The target is large ribosomal subunit protein uL22c from Ochrophyta.

Target sequence: MTKLMKTVSASSKYIRISPNKINVIIMKIRGKSYKEALQILKYLPQRAGAIVWQTLYSAVSNAIHNYNFQKENLIIQEAYVNQGPILKRMRPRARGRGFAIEKKISHLTIRVCEI

Starting binder sequence: PKKKLTKKEQKEVKKLARKFFKAYKKFFKKAQKAIDKMEGMSDEEFKKAHKKIDKALDKFLEKYEKESPYVWDAFLDVMDEELDQ

Predicted starting complex, target first:
């Protein structure tokens, strides 16, 4: 028997930070309350923290102001990173002349629910 | 720093954090819009736009790190307070 959960999500795009680095950060906040996640972000390097925080803030702000969720009850239900539909890695062009685009645009999604 | 901020220093850092918050929202809004355009670019256009956005982000963060090393902590607290309004 499956129960529908009310959730609110936000997504942000970022460059320069690999999906692996962002994924390490979001694994730390997944399942945490908003307040716990905020404390975790304080210990992160400013640049990486700012990107994750921006997406979290968007989801939380939307949840509070558009869906009337209570900030104190918010849990980060889901957080994940997908590679965006940007230029594919062009590594195997002839004789290494292709460009490896290691800093692809990634999409960070954070979804919150109220408990 | 090894020692705790005074109440005067805490007030100044919080004031700077509010200024940073306003600038950060504006900057990130523009950055997200620019990143959206990058998804349709050629390799050459992508490299140029990527470098431009990356340089702008570094300059933005450096400005506020230079003014106060405590701005990040205060910024997060300010943002949390803003959600209550």
């Amino acid at each position: 028997m499956t129960k529908l959960m009310k959730t609110v999500s936000a997504s942000s795009k970022y460059i320069r930070i690999s999906p692996n680095k962002i994924n390490v950060i979001i694994m730390k906040i997944r399942g945490k309350s908003y307040k716990e996640a905020l404390q975790i972000l304080k210990y992160l390097p400013q640049r990486a923290g700012a990107i994750v925080w921006q997406t979290l803030y968007s989801a939380v702000s939307n949840a509070i102001h558009n869906y009337n969720f209570q900030k104190e009850n918010l849990i980060i239900q889901e957080a994940y990173v997908n590679q965006g539909p940007i230029l594919k890695r062009m590594r195997p062009r002839a004789r290494g002349r292709g460009f490896a685009i290691e800093k692809k645009i990634s999409h960070l999604t954070i979804r919150v629910c109220e408990i | 720093p090894k020692k705790k901020l005074t109440k005067k220093e805490q007030k100044e850092v919080k004031k700077l954090a509010r200024k940073f918050f306003k600038a950060y929202k504006k900057f990130f809004k523009k950055a997200q819009k620019a990143i959206d355009k990058m998804e349709g670019m050629s390799d050459e256009e992508f490299k140029k736009a990527h470098k431009k956005i990356d340089k702008a982000l570094d300059k933005f963060l450096e400005k506020y790190e230079k003014e106060s090393p405590y701005v990040w902590d205060a910024f997060l607290d300010v943002m949390d307070e803003e959600l209550d309004q």

All structures and outcomes here are computed predictions, with no binding measured.

Problem: Round 1 makes the replacement E65->D in binder helix 2. How does it compare with the reference, the best design so far, which for now is the starting binder?

Solution: It is computed to be unfavorable and is dropped. Binder E65 rests against target Q46, which the shorter aspartate may struggle to reach. The variant's placement is too uncertain to confirm this.

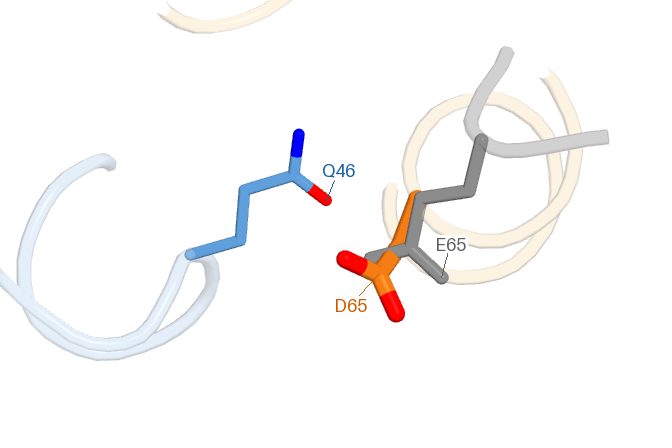
E65->D beside target Q46, with the old side chain in gray, the new one in orange and the target residue in blue. Each close-up shows one of several predicted models, with close polar atoms joined by dashes; the text counts only contacts that most of the models share.

Problem: Round 2 tries Y24->L in binder helix 1. What follows from trading a ring for a branched chain?

Solution: The trade is computed to be strongly favorable, and L24 enters the reference. Tyrosine contacts target A50, W53 and Q54 and hydrogen-bonds to the A50 backbone, whereas leucine keeps only W53. Binder K25 and F28 now reach W53, and F28 also meets A50, though binder L76 leaves target L38 and W53. The smaller residue plausibly lets its neighbors settle onto this hydrophobic patch.

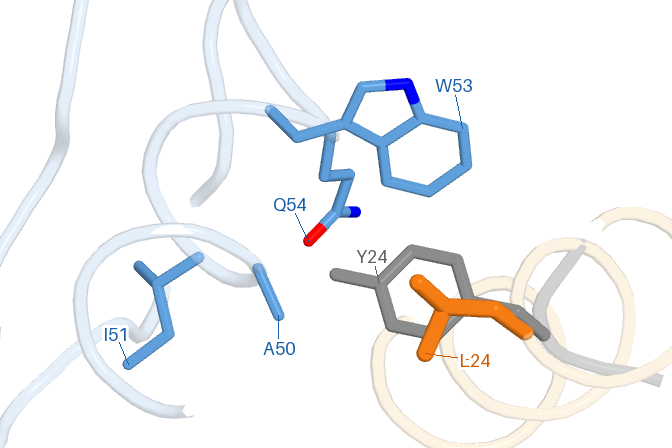
Y24->L among target A50, I51, W53 and Q54.

Problem: Round 3 lengthens an acid in binder helix 2 with D54->E. Does the extra reach matter?

Solution: The effect is computed to be about neutral, so D54 stays. Either acid forms a salt bridge with target R47, which seems to accommodate both lengths.

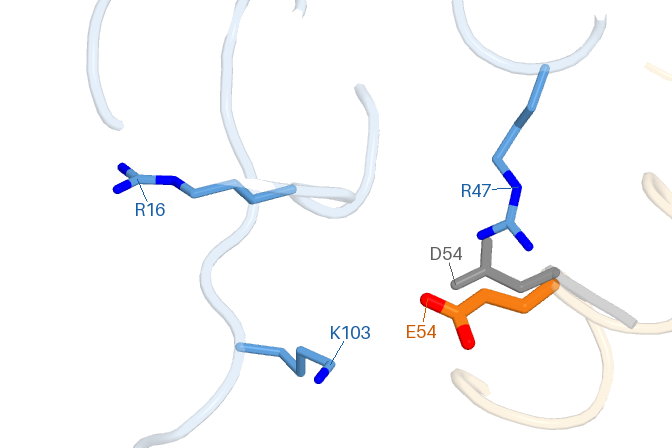
D54->E with target R16, R47 and K103.

Problem: Round 4 combines M38->L + L57->D, in binder helices 1 and 2. How does the pair fare?

Solution: Computed to be strongly unfavorable, it is discarded. Binder L38 grazes target I105, where methionine has no steady partner. Position 57 exchanges packing against target R47 for a salt bridge with R16. Meanwhile, binder K25 and F28 lose target W53, and binder Q32 loses its hydrogen bond to the target K13 backbone. The new bridge may not repay the disturbed packing, but neither replacement can be blamed separately.

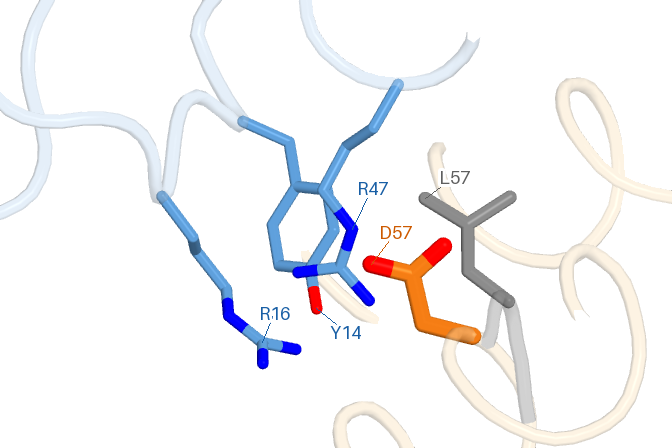
L57->D near target Y14, R16 and R47, with the old binder overlaid on the new pose.

Problem: In round 5, I35->E puts a charge into binder helix 1. What is the result?

Solution: The result is computed to be unfavorable, and I35 remains. Isoleucine lies against target K13 and Y14, while glutamate retains only Y14. Target K13 also loses its backbone hydrogen bond with binder Q32 and its salt bridge with binder D36, although binder D54 gains a bridge to target R16. This spot probably suits a nonpolar group lying along the lysine's carbon chain.

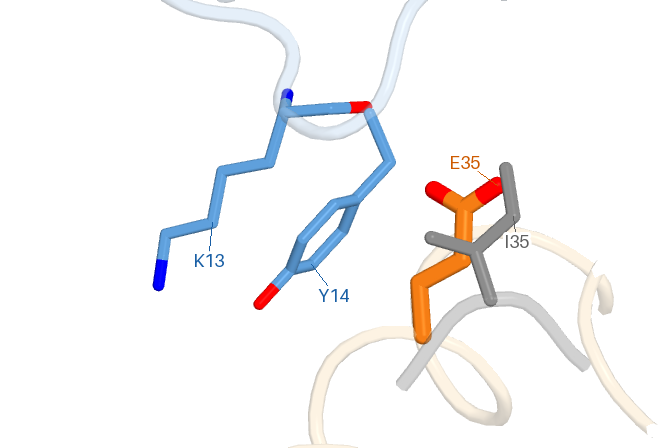
I35->E next to target K13 and Y14.

Problem: Round 6 tests W72->F in binder helix 3. How do the two aromatics compare?

Solution: Phenylalanine is computed to be unfavorable, so tryptophan stays. Binder W72 spans target K42, Q46, G49 and A50 and hydrogen-bonds to the L41 backbone. Phenylalanine, smaller and lacking the ring NH, keeps only Q46, which likely explains the decline. The salt bridge from binder D77 to target K42 also disappears.

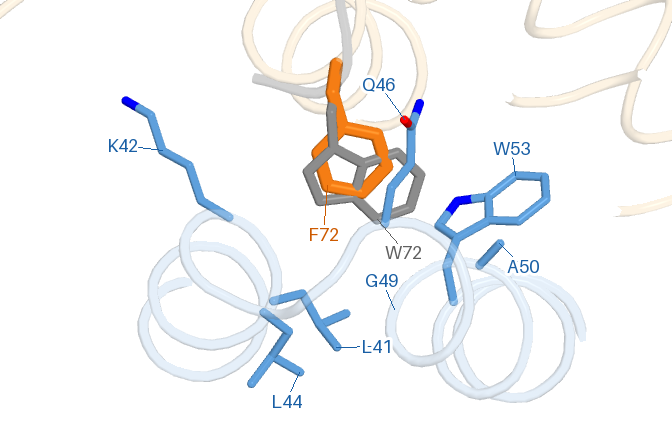
W72->F amid target L41, K42, Q46, G49, A50 and W53.

Problem: Round 7 pairs L24->F + I35->K in binder helix 1. What do they do together?

Solution: Together they are computed to be strongly unfavorable, and neither is kept. Binder F24 still meets target W53, but K35 only brushes target K13 and Y14, where isoleucine sits closely. Binder K25 loses target W53, binder F28 loses target A50, and binder Q32 loses its hydrogen bond, while binder H50 gains one to the target Y14 backbone. Renewed bulk at 24 and a positive charge beside K13 could both contribute.

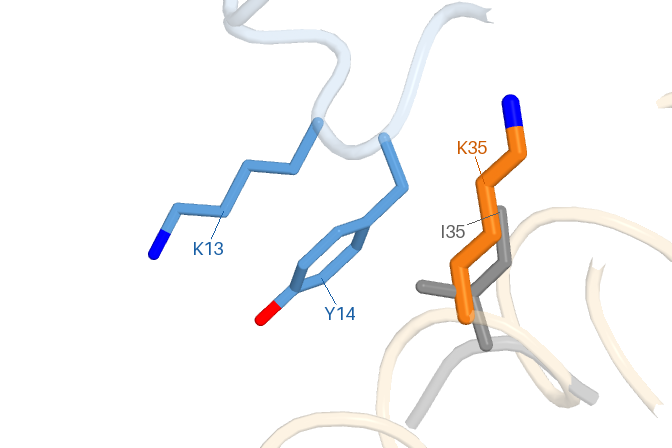
I35->K by target K13 and Y14, with the old binder superimposed on the new pose.

Problem: Round 8 brings H50->A + D73->E, in binder helices 2 and 3. Which way does the prediction move?

Solution: This combination is computed to be favorable, and both replacements join the reference. Position 50 exchanges a faint contact with target R16 for faint ones with I15 and I17. Binder E73 lies against target K42, which aspartate scarcely reaches. Less bulk at 50 or more reach at 73 may help, but their effects cannot be separated.

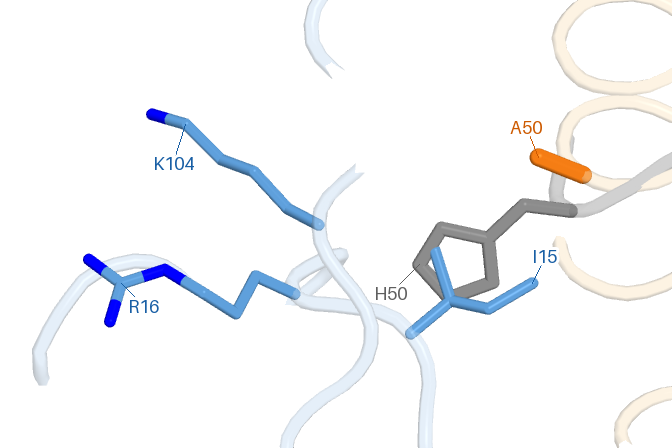
H50->A with target I15, R16 and K104.

Problem: Round 9 removes a charge from binder helix 3 through E82->L. What happens?

Solution: The replacement is computed to be favorable and is carried forward. Glutamate only skims target Y57, and leucine has no lasting target contact. Some packing is even lost elsewhere, including binder K25 against target W53, so the contacts do not explain the gain.

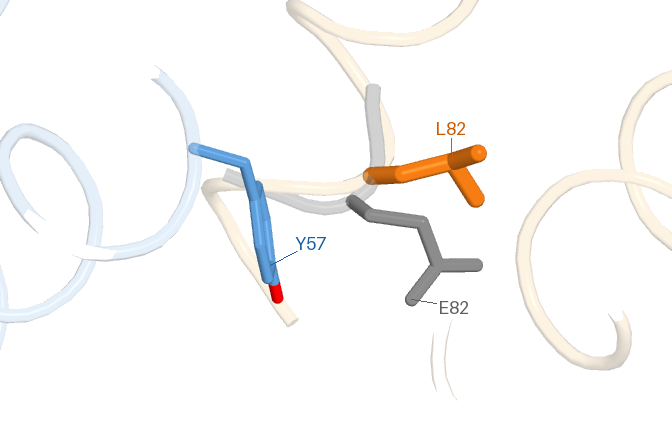
E82->L near target Y57.

Problem: Round 10 applies F28->N + I53->Y, in binder helices 1 and 2. How does this variant rank?

Solution: It is computed to be unfavorable, leaving the reference unchanged. Binder F28 covers target A50, I51 and Q54, whereas asparagine keeps only Q54, adding a hydrogen bond to it. Either residue at 53 meets target I15. Binder F21 and L24 lose target W53, though binder L76 gains it. Reduced nonpolar coverage by helix 1 is a plausible cause, but Y53 may share responsibility.

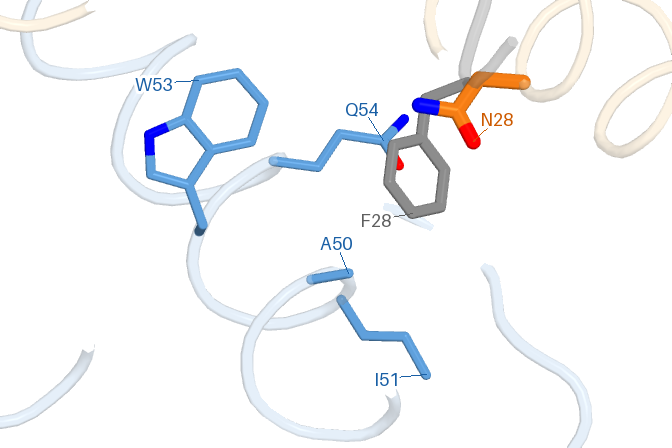
F28->N facing target A50, I51, W53 and Q54.

Problem: Round 11 introduces L61->Y in binder helix 2. What does the ring do here?

Solution: Tyrosine is computed to be strongly unfavorable, and L61 is retained. Both side chains lean on target Q46 and R47. Elsewhere, binder D43 loses target I101 and binder L83 gains target K71. The ring may be too bulky, but the contacts do not account for so large an effect.

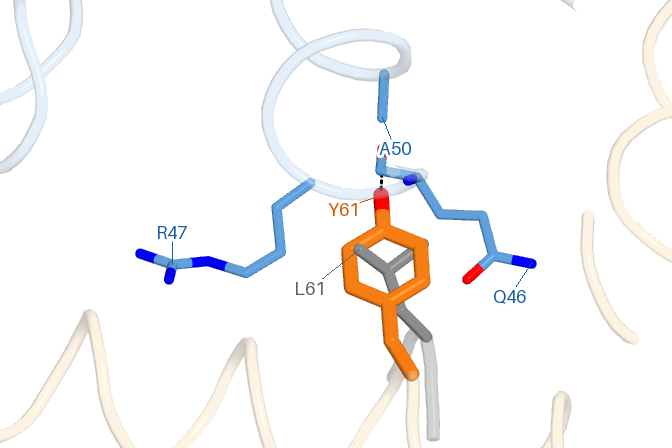
L61->Y alongside target Q46, R47 and A50.

Problem: Round 12 repeats E65->D in helix 2, now on the updated reference. What is its effect in this setting?

Solution: This time it is computed to be roughly neutral, and E65 stays. Glutamate now has no steady target contact, and aspartate just grazes target Q46. Compared with round 1, there seems to be little for a shorter side chain to lose.

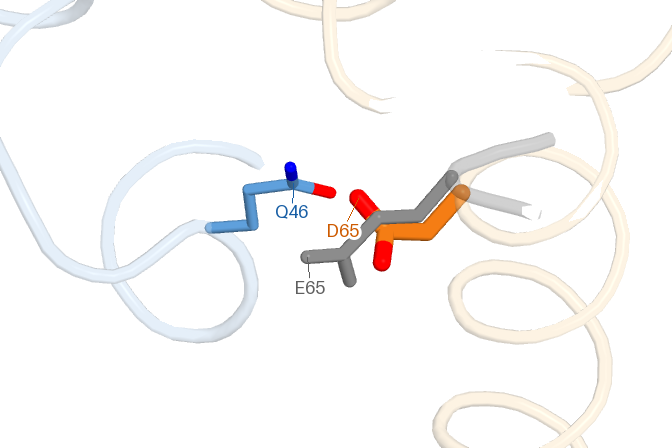
E65->D close to target Q46.

Problem: Round 13 reverses a charge in binder helix 2 with K47->D. Does the sign matter?

Solution: The reversal is computed to be about neutral and is not adopted. Neither residue engages the target consistently, which probably explains the tolerance.

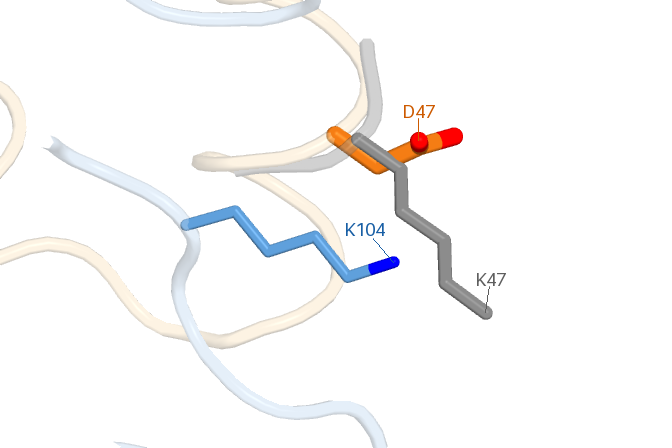
K47->D with target K104.

Problem: Round 14 makes F60->L in binder helix 2. What comes of removing this ring?

Solution: Its removal is computed to be essentially neutral, and the reference keeps F60. Neither side chain makes lasting contact with the target, so the interface appears not to depend on the ring.

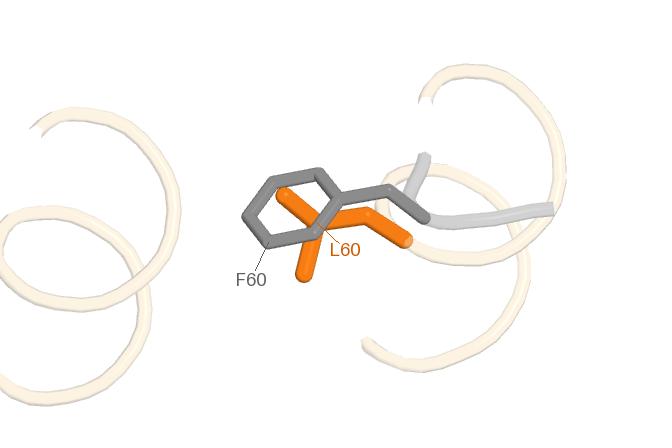
F60->L, with no target residue near enough to draw.

Problem: Round 15 returns to W72->F in helix 3. How does the current reference respond?

Solution: Once again the replacement is computed to be unfavorable and is dropped. Phenylalanine holds target Q46 but gives up K42, G49, A50 and the hydrogen bond to the L41 backbone. The same losses in two backgrounds suggest that tryptophan's breadth, its NH donor or both matter.

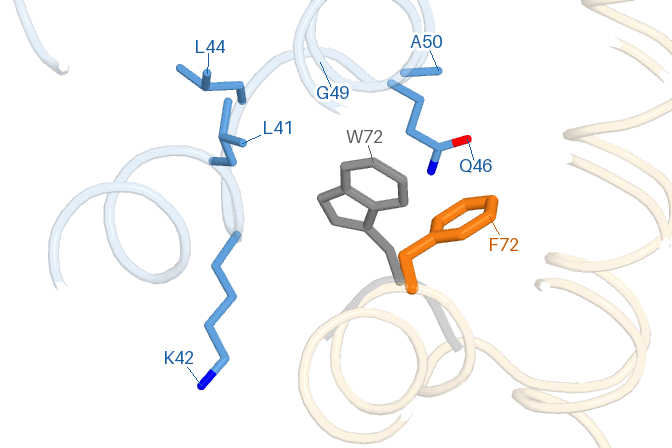
W72->F surrounded by target L41, K42, L44, Q46, G49 and A50.

Problem: Round 16 turns an acid into an amide with D54->Q in binder helix 2. What is the outcome?

Solution: The outcome is computed to be near neutral, so D54 remains. The salt bridge with target R47 gives way to packing against target I17. Together with round 3, this suggests that the position tolerates several polar residues and need not be charged.

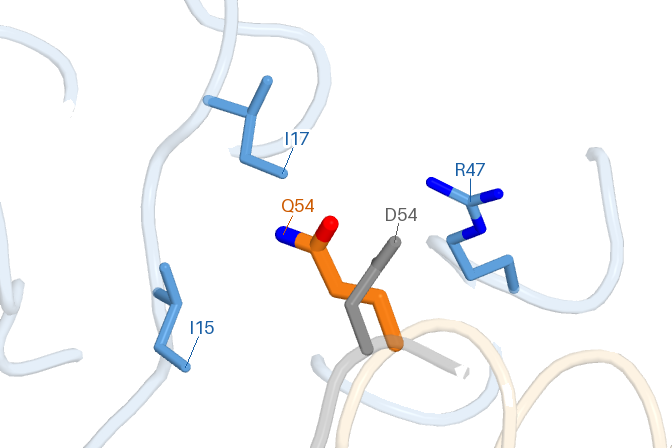
D54->Q among target I15, I17 and R47.

Problem: Round 17 enlarges a ring in binder helix 3 through F75->W. How does the design fare?

Solution: The enlargement is computed to be strongly unfavorable and is rejected. Tryptophan keeps phenylalanine's contact with target W53 and adds L41. However, binder L76 shifts from target L41 and K42 to L38 and Q39, and binder D77 loses its salt bridge with K42. The larger ring seems to gain its contact by displacing its neighbors.

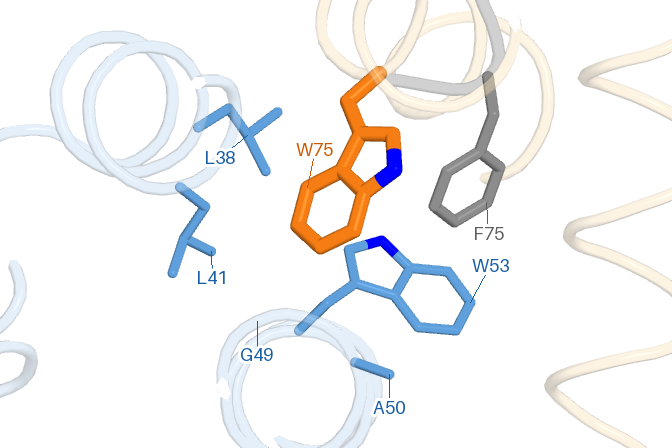
F75->W with target L38, L41, G49, A50 and W53.

The best design overall carries Y24->L + H50->A + D73->E + E82->L. It is computed to be strongly favorable relative to the start, and its interface is predicted with confidence.

Final binder sequence: PKKKLTKKEQKEVKKLARKFFKALKKFFKKAQKAIDKMEGMSDEEFKKAAKKIDKALDKFLEKYEKESPYVWEAFLDVMDELLDQ

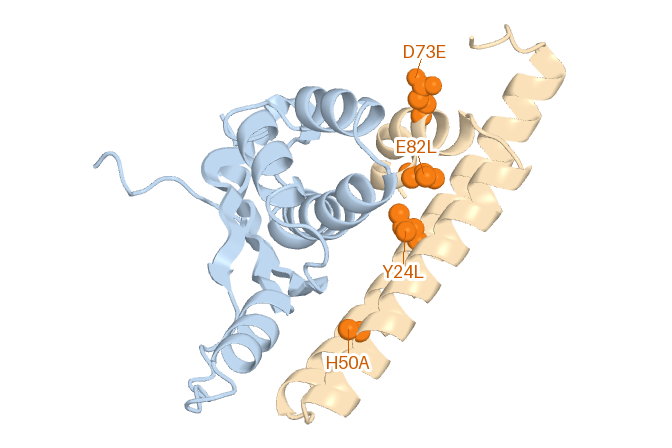
The whole final complex, with the target in pale blue, the binder in pale orange and side chains that differ from the start as orange spheres.

The predictions favor a binder that covers the target's A50, W53 and Y57 surface with closely fitted hydrophobic side chains, here F21, L24, F28, F75, M79 and L83. Size matters: leucine is preferred to tyrosine at 24, and phenylalanine to tryptophan at 75. At binder position 72 they favor tryptophan, which spans the target surface from K42 to A50 and hydrogen-bonds to the L41 backbone.

Around the target's basic residues, the favored design combines nonpolar packing with nearby acids. Binder I35 lies along target K13, with Q32 bonding to that lysine's backbone and D36 and E39 pairing with its charge. Binder L57 and L61 lie along target R47, with D54 and D58 supplying salt bridges, although the one from D54 appears dispensable. Binder D77, D80 and D84 pair with the target's lysines K35, K42 and K71.

The predictions argue against a charge at binder position 35, tyrosine at 24 or 61, a smaller ring at 72 and a larger one at 75. Polar residues at 28 and 57 are also suspect, though they are tested only alongside other replacements. Positions 47, 54 and 60 tolerate the changes tried, while the response at 65 depends on the rest of the design.